How do you grip a protein surface where oily side chains sit among exposed backbone groups? The first call for nonpolar company, while the second need hydrogen-bond partners once water is pushed away. That was the problem posed by a patch of helices and loops on our target, an archaeal PIN-family protein, the putative toxin component of a toxin-antitoxin system.

The target sequence was: MKVVLDTNVLISAFLWSGKPAEVMRQVEVGRVKMYLSQDILEEIEVVLEKDKLKTPIAASGQSVRLVMNKIYSMAHVVSPTAKTSRVKEDPDDDKFLDCAVECKADYIVSGDRHLLKLEEYQRIKIITASQFLKLIKG

The binder was a nanobody, and it began as: EVQLVESGGGLVQAGGSLRLSCAASGSSVSTNPVGWYRQAPGKQRVVVASIFSIFLIFYSNSVKGRFTISRDNAKNTVYLQMNSLKPEDTAVYYCWLWRPSGDDYWGQGTQVTVSS

Here is the predicted structure of the unmutated complex.
Amino acid sequence: MKVVLDTNVLISAFLWSGKPAEVMRQVEVGRVKMYLSQDILEEIEVVLEKDKLKTPIAASGQSVRLVMNKIYSMAHVVSPTAKTSRVKEDPDDDKFLDCAVECKADYIVSGDRHLLKLEEYQRIKIITASQFLKLIKG
Amino acid sequence: EVQLVESGGGLVQAGGSLRLSCAASGSSVSTNPVGWYRQAPGKQRVVVASIFSIFLIFYSNSVKGRFTISRDNAKNTVYLQMNSLKPEDTAVYYCWLWRPSGDDYWGQGTQVTVSS
């Protein structure tokens, strides 16, 4: 089973222990394969470098680099060859579609209203972390 | 209101062990980043160990292999198991919890004294 996580779901999985972290546990044990692109990795780093996250991360002995290294170690990195212009309200979300198409993902796991509104793109289903966990439980 | 209450400190001989506990109320240790810091006399408070999630666990180089941070979700409690204690581990140890709001919380501290 192949998935792409949006930036916020992935960051939440590493910083907080909730539904996103449970999805990542399935990646760690090998039940789920997570895919990322360089564009997604760059967005993750930009968000982590914001002071409200960076400062507590650094103070606790972690670092943005260590978090990025851990993310990279758990992901399959792909290079999309096509660019999508599908999410007009937020063109930055097209990177998740591009990645998912390139790796032939089964799911995009997101909390973003604009992505979720699509429901499906080229047989790729767009669902929440809660919905994904219910699916793989059964 | 979030409150953190440390216990388990004391006087111990070098080579000995202690287990610190931090009981939390008003917030969950299972969902939020938690950690232990220490402040030796005349020095700044520094991180000893932290857990953000099962994927991000940190130990400072001075305690790696000797100390273990853990949490018991049912008791909403964070632990620091300290083995092979050295005189340089002497400090006040503080529990820490970080909320998504950006606010962090500290316990009152518990003294650990390691005699040679």
């Amino acid at each position: 089973m192949k998935v792409v996580l949006d930036t916020n779901v992935l960051i939440s999985a590493f910083l907080w222990s909730g539904k996103p972290a449970e999805v990542m546990r399935q990646v760690e044990v090998g039940r789920v394969k997570m895919y990322l692109s360089q564009d997604i990795l760059e967005e993750i780093e930009v968000v982590l470098e914001k002071d409200k996250l960076k400062t507590p991360i650094a103070a606790s002995g972690q670092s943005v680099r260590l978090v990025m290294n851990k993310i990279y170690s758990m992901a399959h990195v792909v290079s999309p060859t096509a660019k999508t212009s599908r999410v007009k309200e937020d063109p930055d979300d097209d990177k998740f579609l591009d990645c998912a198409v390139e790796c032939k993902a089964d799911y995009i796991v997101s909390g973003d209203r604009h992505l979720l509104k699509l429901e499906e793109y080229q047989r790729i289903k767009i669902i929440t972390a809660s919905q994904f966990l219910k699916l793989i439980k059964g | 209101e979030v409150q953190l209450v440390e216990s388990g400190g004391g006087l111990v001989q070098a080579g000995g062990s202690l287990r610190l506990s931090c009981a939390a109320s008003g917030s969950s240790v299972s969902t939020n980043p938690v950690g232990w810091y220490r402040q030796a006399p005349g020095k700044q408070r520094v991180v000893v160990a932290s857990i953000f999630s099962i994927f991000l666990i940190f130990y400072s180089n001075s305690v790696k292999g000797r100390f273990t941070i853990s949490r018991d979700n049912a008791k909403n409690t964070v632990y620091l198991q300290m083995n092979s204690l050295k005189p340089e581990d002497t400090a006040v140890y503080y529990c820490w919890l970080w909320r998504p709001s950006g606010d962090d919380y500290w316990g009152q501290g518990t003294q650990v004294t390691v005699s040679s």

I will number residues sequentially along each chain, without an antibody numbering scheme. Every structure and outcome here came from a computer prediction, and none was checked by experiment. Each mutant was built on the best design so far and compared with it.

## Pro100Met

We began in the binder's CDR3 loop with Pro100Met, and the modelled interface deteriorated. Pro100 had rested against the target's Trp16. The methionine mutant could not be placed reliably, so there were no new contacts to explain the result. Proline stayed.

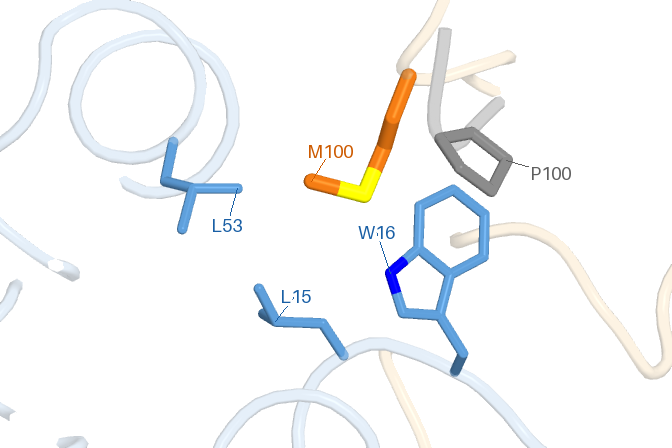
Pro100Met is shown with the old side chain in gray, the new one in orange, and target Leu15, Trp16 and Leu53 in blue. Throughout, dashed lines are the polar contacts of just the one model drawn; a bond that most other predictions lack is treated as absent in the text.

## Trp98Asn

Trp98Asn, in the same loop, scored far below the starting design. The binder's tryptophan had lain against target Trp16, Leu53 and Pro56, and with asparagine no dependable arrangement of the complex emerged. A small polar amide probably could not cover that hydrophobic patch as a broad indole ring did.

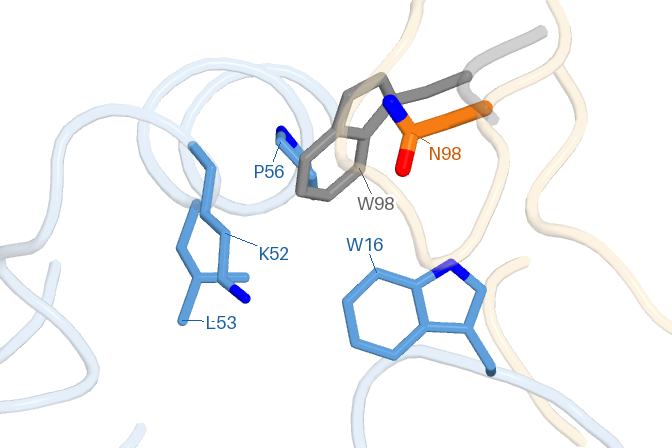
Trp98Asn is shown with target Trp16, Lys52, Leu53 and Pro56.

## Arg99Asn

With Arg99Asn, the modelled interface improved. Both arginine and asparagine only grazed target Trp16, and elsewhere the backbone of binder Ser30 lost a hydrogen bond to target Ser17. The contacts therefore did not explain the gain. This mutant became the best design so far.

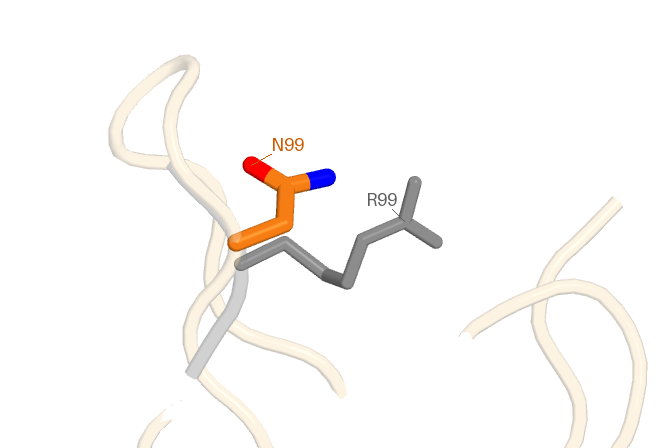
Arg99Asn is shown with no target residue near enough to be drawn.

## Pro33Ala

Next came Pro33Ala in CDR1, which scored above the Arg99Asn design. Proline had pressed against target Trp16, whereas alanine just brushed Leu15 and Trp16.

Around it, the interface rearranged. Binder Ser53 exchanged its hydrogen bond to the backbone of target Phe14 for one to that of Ala13, and formed a backbone-to-backbone bond with target Leu15. Binder Leu56 shifted from target Phe14 to Lys70, and binder Thr31 lost its packing against target Ser17. A smaller, less constrained residue may have let the neighbouring CDR2 loop settle differently. Ala33 was carried forward with Asn99.

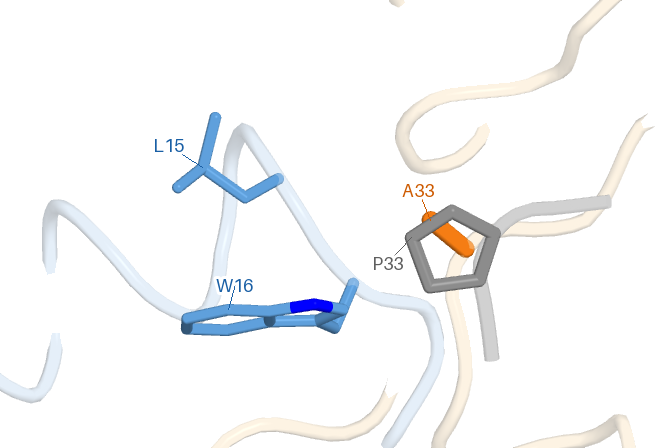
Pro33Ala is shown beside target Leu15 and Trp16.

## Pro100Met on a new background

Pro100Met came up again, now alongside Ala33 and Asn99, and the modelled interface deteriorated sharply. Methionine lay against target Trp16, as proline had. However, binder Ser50 lost its hydrogen bond to target Gln62, binder Ser53 lost its backbone pairing with target Leu15, and binder Ser53 and Leu56 both returned to target Phe14. Taken together, the two tests suggested that proline's rigid ring helped shape CDR3, and it was retained.

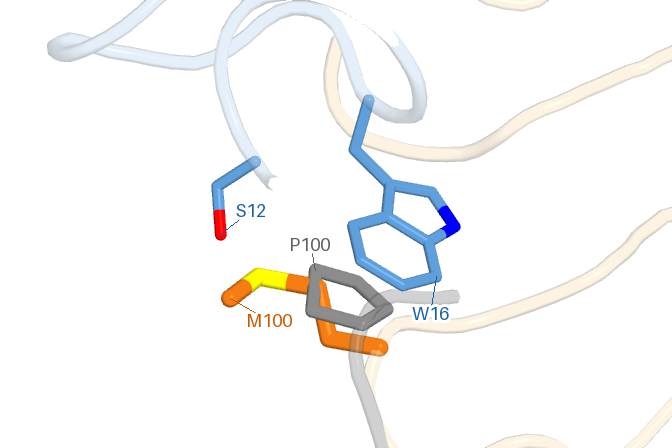
Pro100Met is shown with target Ser12 and Trp16.

## Ala33Met

Ala33Met scored far below the best design so far. Yet methionine made fuller contact than alanine, leaning on target Leu15 and Pro56, and binder Ser30 and Thr31 gained backbone hydrogen bonds. In exchange, binder Ser53 traded its bond with target Leu15 for one with Phe14, while binder Arg71 and Trp98 lost their bonds to target Ser17 and Trp16, respectively. The extra bulk seemed to displace its neighbours, consistent with alanine being the smallest and best-scoring residue tried here.

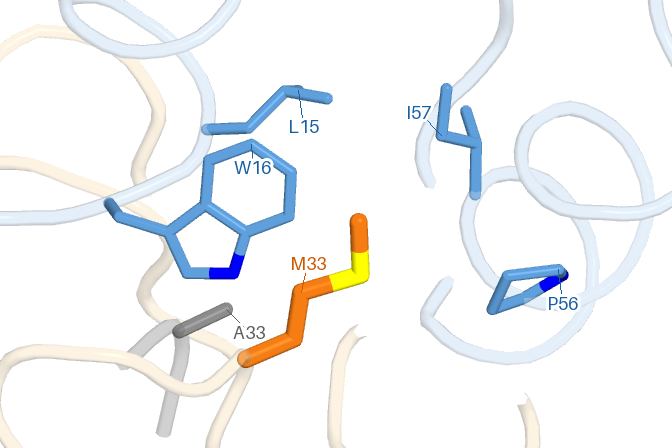
Ala33Met is shown among target Leu15, Trp16, Pro56 and Ile57.

## Phe52Tyr

In CDR2, Phe52Tyr caused a large deterioration of the modelled interface. Phenylalanine had nestled among target Leu15, Ile57, Ser60 and Gln62, and the tyrosine mutant gave no trustworthy placement. Tyrosine adds only a hydroxyl, but a buried hydroxyl needs both room and a hydrogen-bond partner. This spot may have lacked either one, and Phe52 stayed.

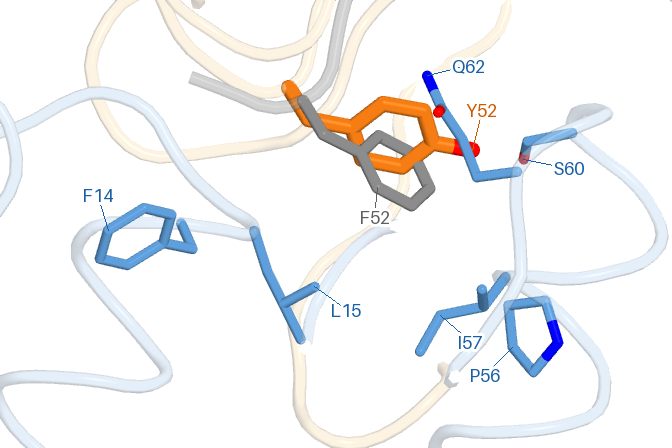
Phe52Tyr is laid onto the earlier design's pose, with target Phe14, Leu15, Pro56, Ile57, Ser60 and Gln62.

## Ile57Tyr

The modelled interface improved with Ile57Tyr, a substitution in the binder's CDR2. Old and new side chains alike made only glancing contact with target Gln62, and no contacts changed elsewhere, so the gain had no visible cause. Tyr57 joined Ala33 and Asn99 in the best design so far.

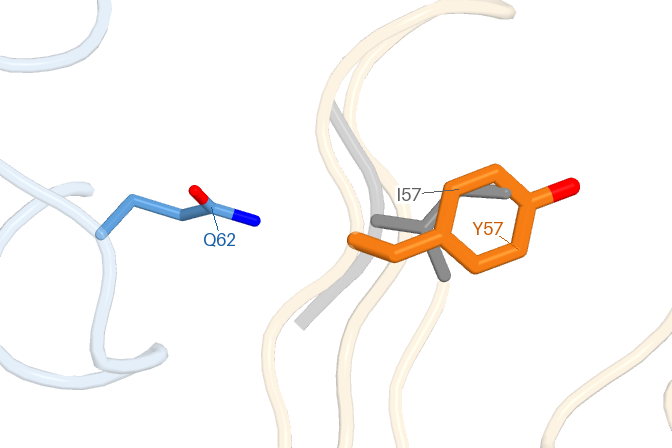
The binder's Ile57Tyr is shown beside target Gln62.

## Leu56Phe

Next door, Leu56Phe scored far below that new design. Leucine had fitted against target Val67 and Lys70 while its backbone hydrogen-bonded to target Gln62. With phenylalanine, the binder's position became uncertain. Both residues are hydrophobic, so shape was the likelier issue: a wide, flat ring may not have fitted where a branched chain did.

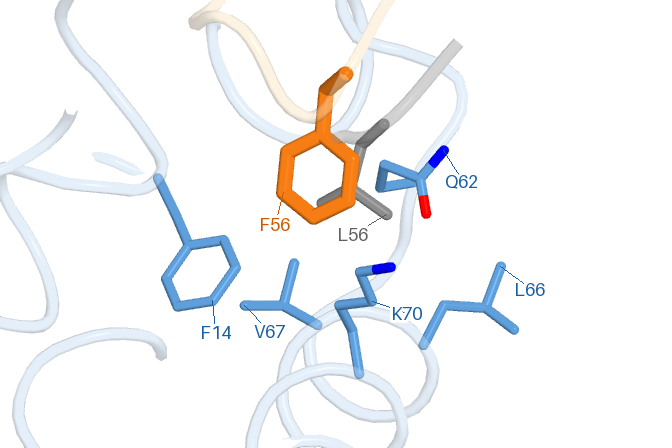
Leu56Phe is shown with target Phe14, Gln62, Leu66, Val67 and Lys70.

## Phe55Pro

With Phe55Pro, the modelled interface deteriorated greatly. The binder's phenylalanine had spanned target Phe14, Met24, Glu28, Lys70 and Met74, a reminder that even charged residues offer carbon chains for packing. Proline scarcely reached Glu28. Binder Ile54 moved from target Arg25 onto Phe14 and Met24, and binder Ser53 gained a backbone bond with target Phe14, but these apparently could not replace the aromatic ring. Proline may also have distorted the loop.

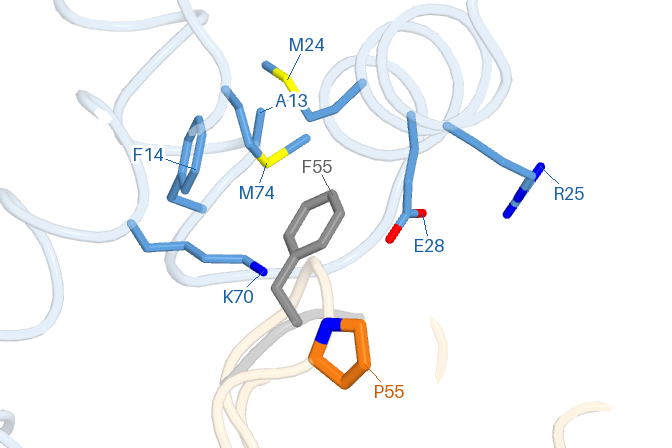
Phe55Pro is shown with target Ala13, Phe14, Met24, Arg25, Glu28, Lys70 and Met74.

## Asn99Gln

Back in CDR3, Asn99Gln scored below the best design so far. By this stage the backbone of Asn99 was hydrogen-bonded to target Trp16. Glutamine merely skimmed that residue, and the backbone bond between binder Ser30 and target Gly18 also disappeared. Since asparagine outscored both glutamine and arginine, its shorter side chain may have suited the loop's conformation better. It was kept.

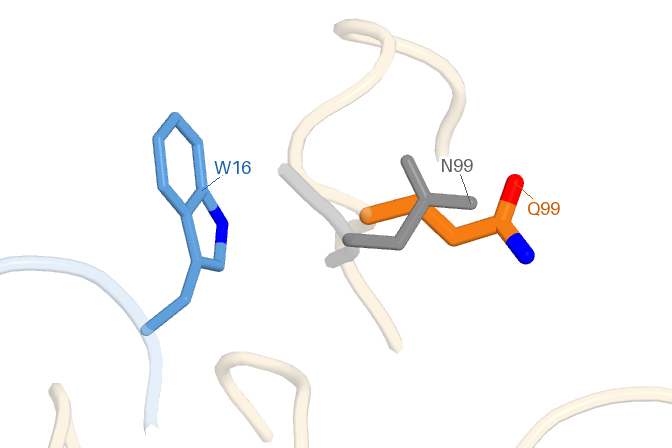
Asn99Gln is shown beside target Trp16.

## Phe58Tyr

Phe58Tyr left the modelled interface essentially unchanged. Either ring lay against target Gly61, where the lack of a side chain allows a close approach to the backbone. The added hydroxyl, so costly at binder position 52, presumably found room here. With nothing gained, Phe58 remained.

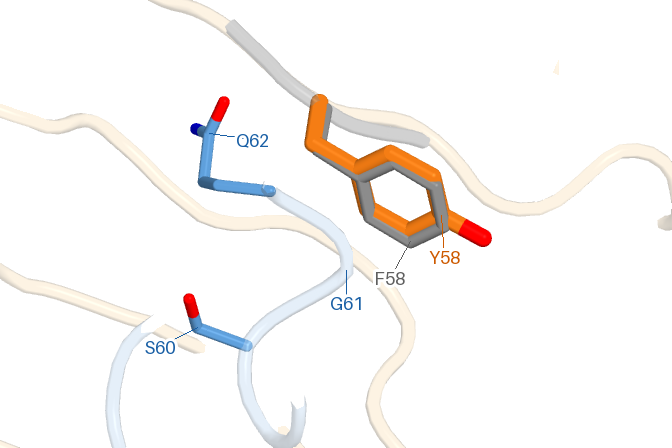
Phe58Tyr is shown with target Ser60, Gly61 and Gln62.

## Asn32Gln

In CDR1, Asn32Gln scored about level with the best design so far. Both amides sat at the fringe of target Trp16 and Ser17, so the extra methylene seemed to have little to engage or disturb. The design kept Asn32.

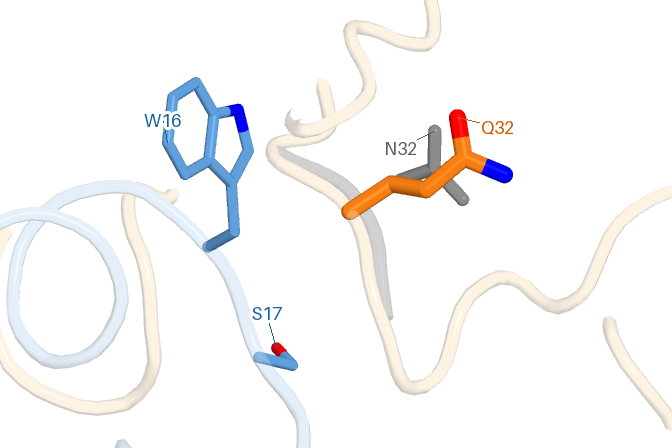
Asn32Gln is shown near target Trp16 and Ser17.

## Trp98Lys

The modelled interface deteriorated severely with Trp98Lys. Tryptophan by now contacted target Leu15, Trp16, Leu53, Pro56 and Ile57, with its backbone also bonded to Trp16. The lysine mutant yielded no reliable complex. Lysine is long, but it is narrow and charged, and like asparagine it probably could not supply the broad nonpolar face that this patch favored.

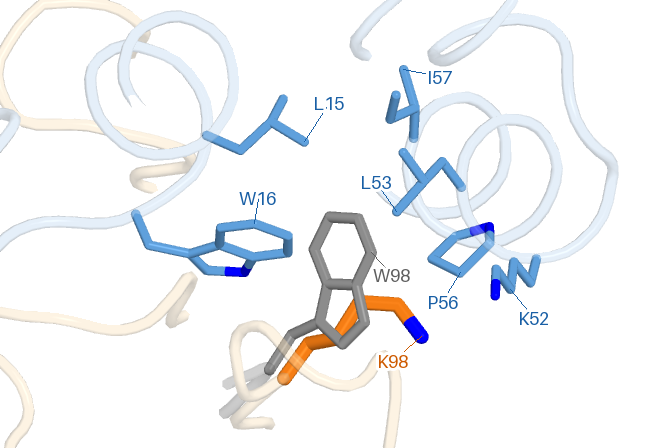
Trp98Lys is laid onto the earlier design's pose, with target Leu15, Trp16, Lys52, Leu53, Pro56 and Ile57.

## Tyr57His

Tyr57His scored far below the best design so far. Histidine, like tyrosine, hardly met target Gln62, and the differences lay elsewhere. Binder Tyr37 lost its hydrogen bond to the backbone of target Ser60, binder Ser50 lost its packing on that serine, and binder Ser30 lost its bond with target Gly18. Binder Ser53 and Leu56 regained contact with target Phe14. Position 57 may thus have acted indirectly, through the seating of CDR2, although its own contacts did not reveal why tyrosine outscored both histidine and isoleucine.

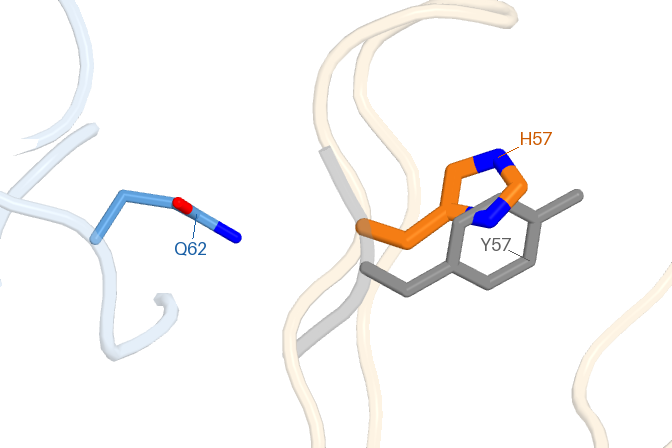
Tyr57His is shown beside target Gln62.

## Ser53Tyr

Ser53Tyr brought a steep deterioration in the modelled interface. Serine had tucked against target Phe14 and hydrogen-bonded with the backbone of target Ala13, Leu15 and Trp16. Tyrosine instead lay against target Trp16, Ser17 and Ala21 and bonded to Arg25. Meanwhile, binder Arg71 and Asn99 lost their hydrogen bonds to the target, and binder Trp98 came off target Leu15. The large ring likely prevented the close approach to the backbone that serine allowed.

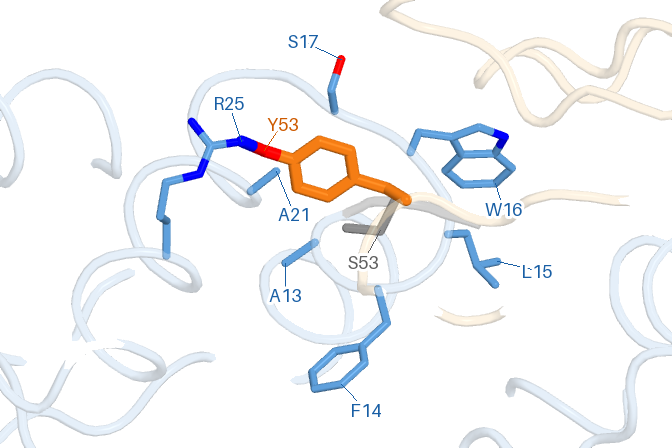
Ser53Tyr is shown with target Ala13, Phe14, Leu15, Trp16, Ser17, Ala21 and Arg25.

## Ser50Glu

Ser50Glu scored far below the best design so far. The binder's serine had sat snugly against target Ser60, hydrogen-bonding to its backbone and to target Gln62. The glutamate mutant could not be positioned with any certainty. Glutamate is longer and negatively charged, and its carboxylate cannot donate a hydrogen bond, so size and chemistry may both have counted against it.

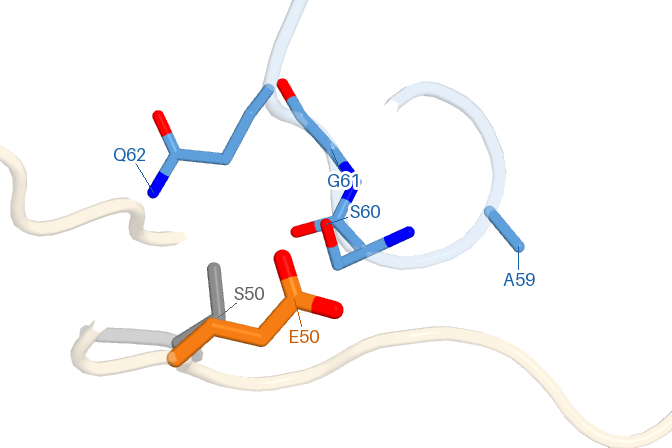
Ser50Glu is laid onto the earlier design's pose, with target Ala59, Ser60, Gly61 and Gln62.

## What the predictions favored

The best design overall was Pro33Ala/Ile57Tyr/Arg99Asn. It scored far above the starting nanobody, and its interface was predicted with confidence.

Its sequence was: EVQLVESGGGLVQAGGSLRLSCAASGSSVSTNAVGWYRQAPGKQRVVVASIFSIFLYFYSNSVKGRFTISRDNAKNTVYLQMNSLKPEDTAVYYCWLWNPSGDDYWGQGTQVTVSS

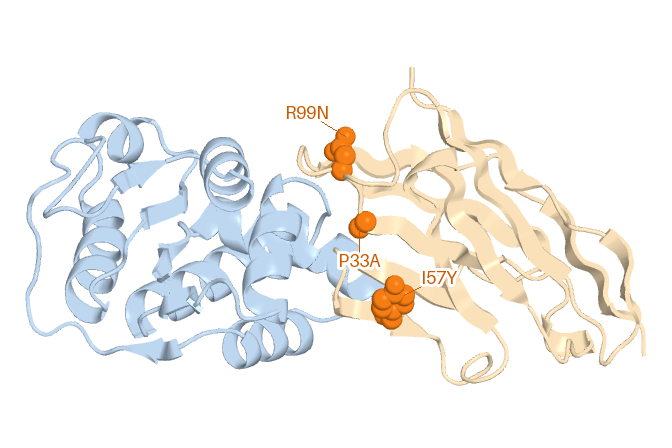
The whole final complex is shown with the target in pale blue, the binder in pale orange, and the side chains of Pro33Ala/Ile57Tyr/Arg99Asn as orange spheres.

So what did this target want from a binder? The predictions favored well-fitted hydrophobic side chains at the core: Trp98 on the patch around target Trp16 and Leu53, Phe52 against target Leu15 and Ile57, Phe55 across target Phe14, Met24 and Met74, and Leu56 beside target Val67. Where the target exposed its backbone, they favored small hydrogen-bonding residues, the binder's Ser50 and Ser53. Framework residues Tyr37 and Arg71 added hydrogen bonds, though neither was varied.

The gains came from side chains that ended up hardly touching the target: a small alanine at binder position 33, tyrosine at 57 and a short amide at 99. Proline was preferred to methionine at 100, while 32 and 58 tolerated conservative substitutions. On the binder, the predictions argued against extra bulk at 33, 50, 53 or 56, a hydroxyl at 52, proline at 55, histidine at 57, and a polar or charged replacement for Trp98.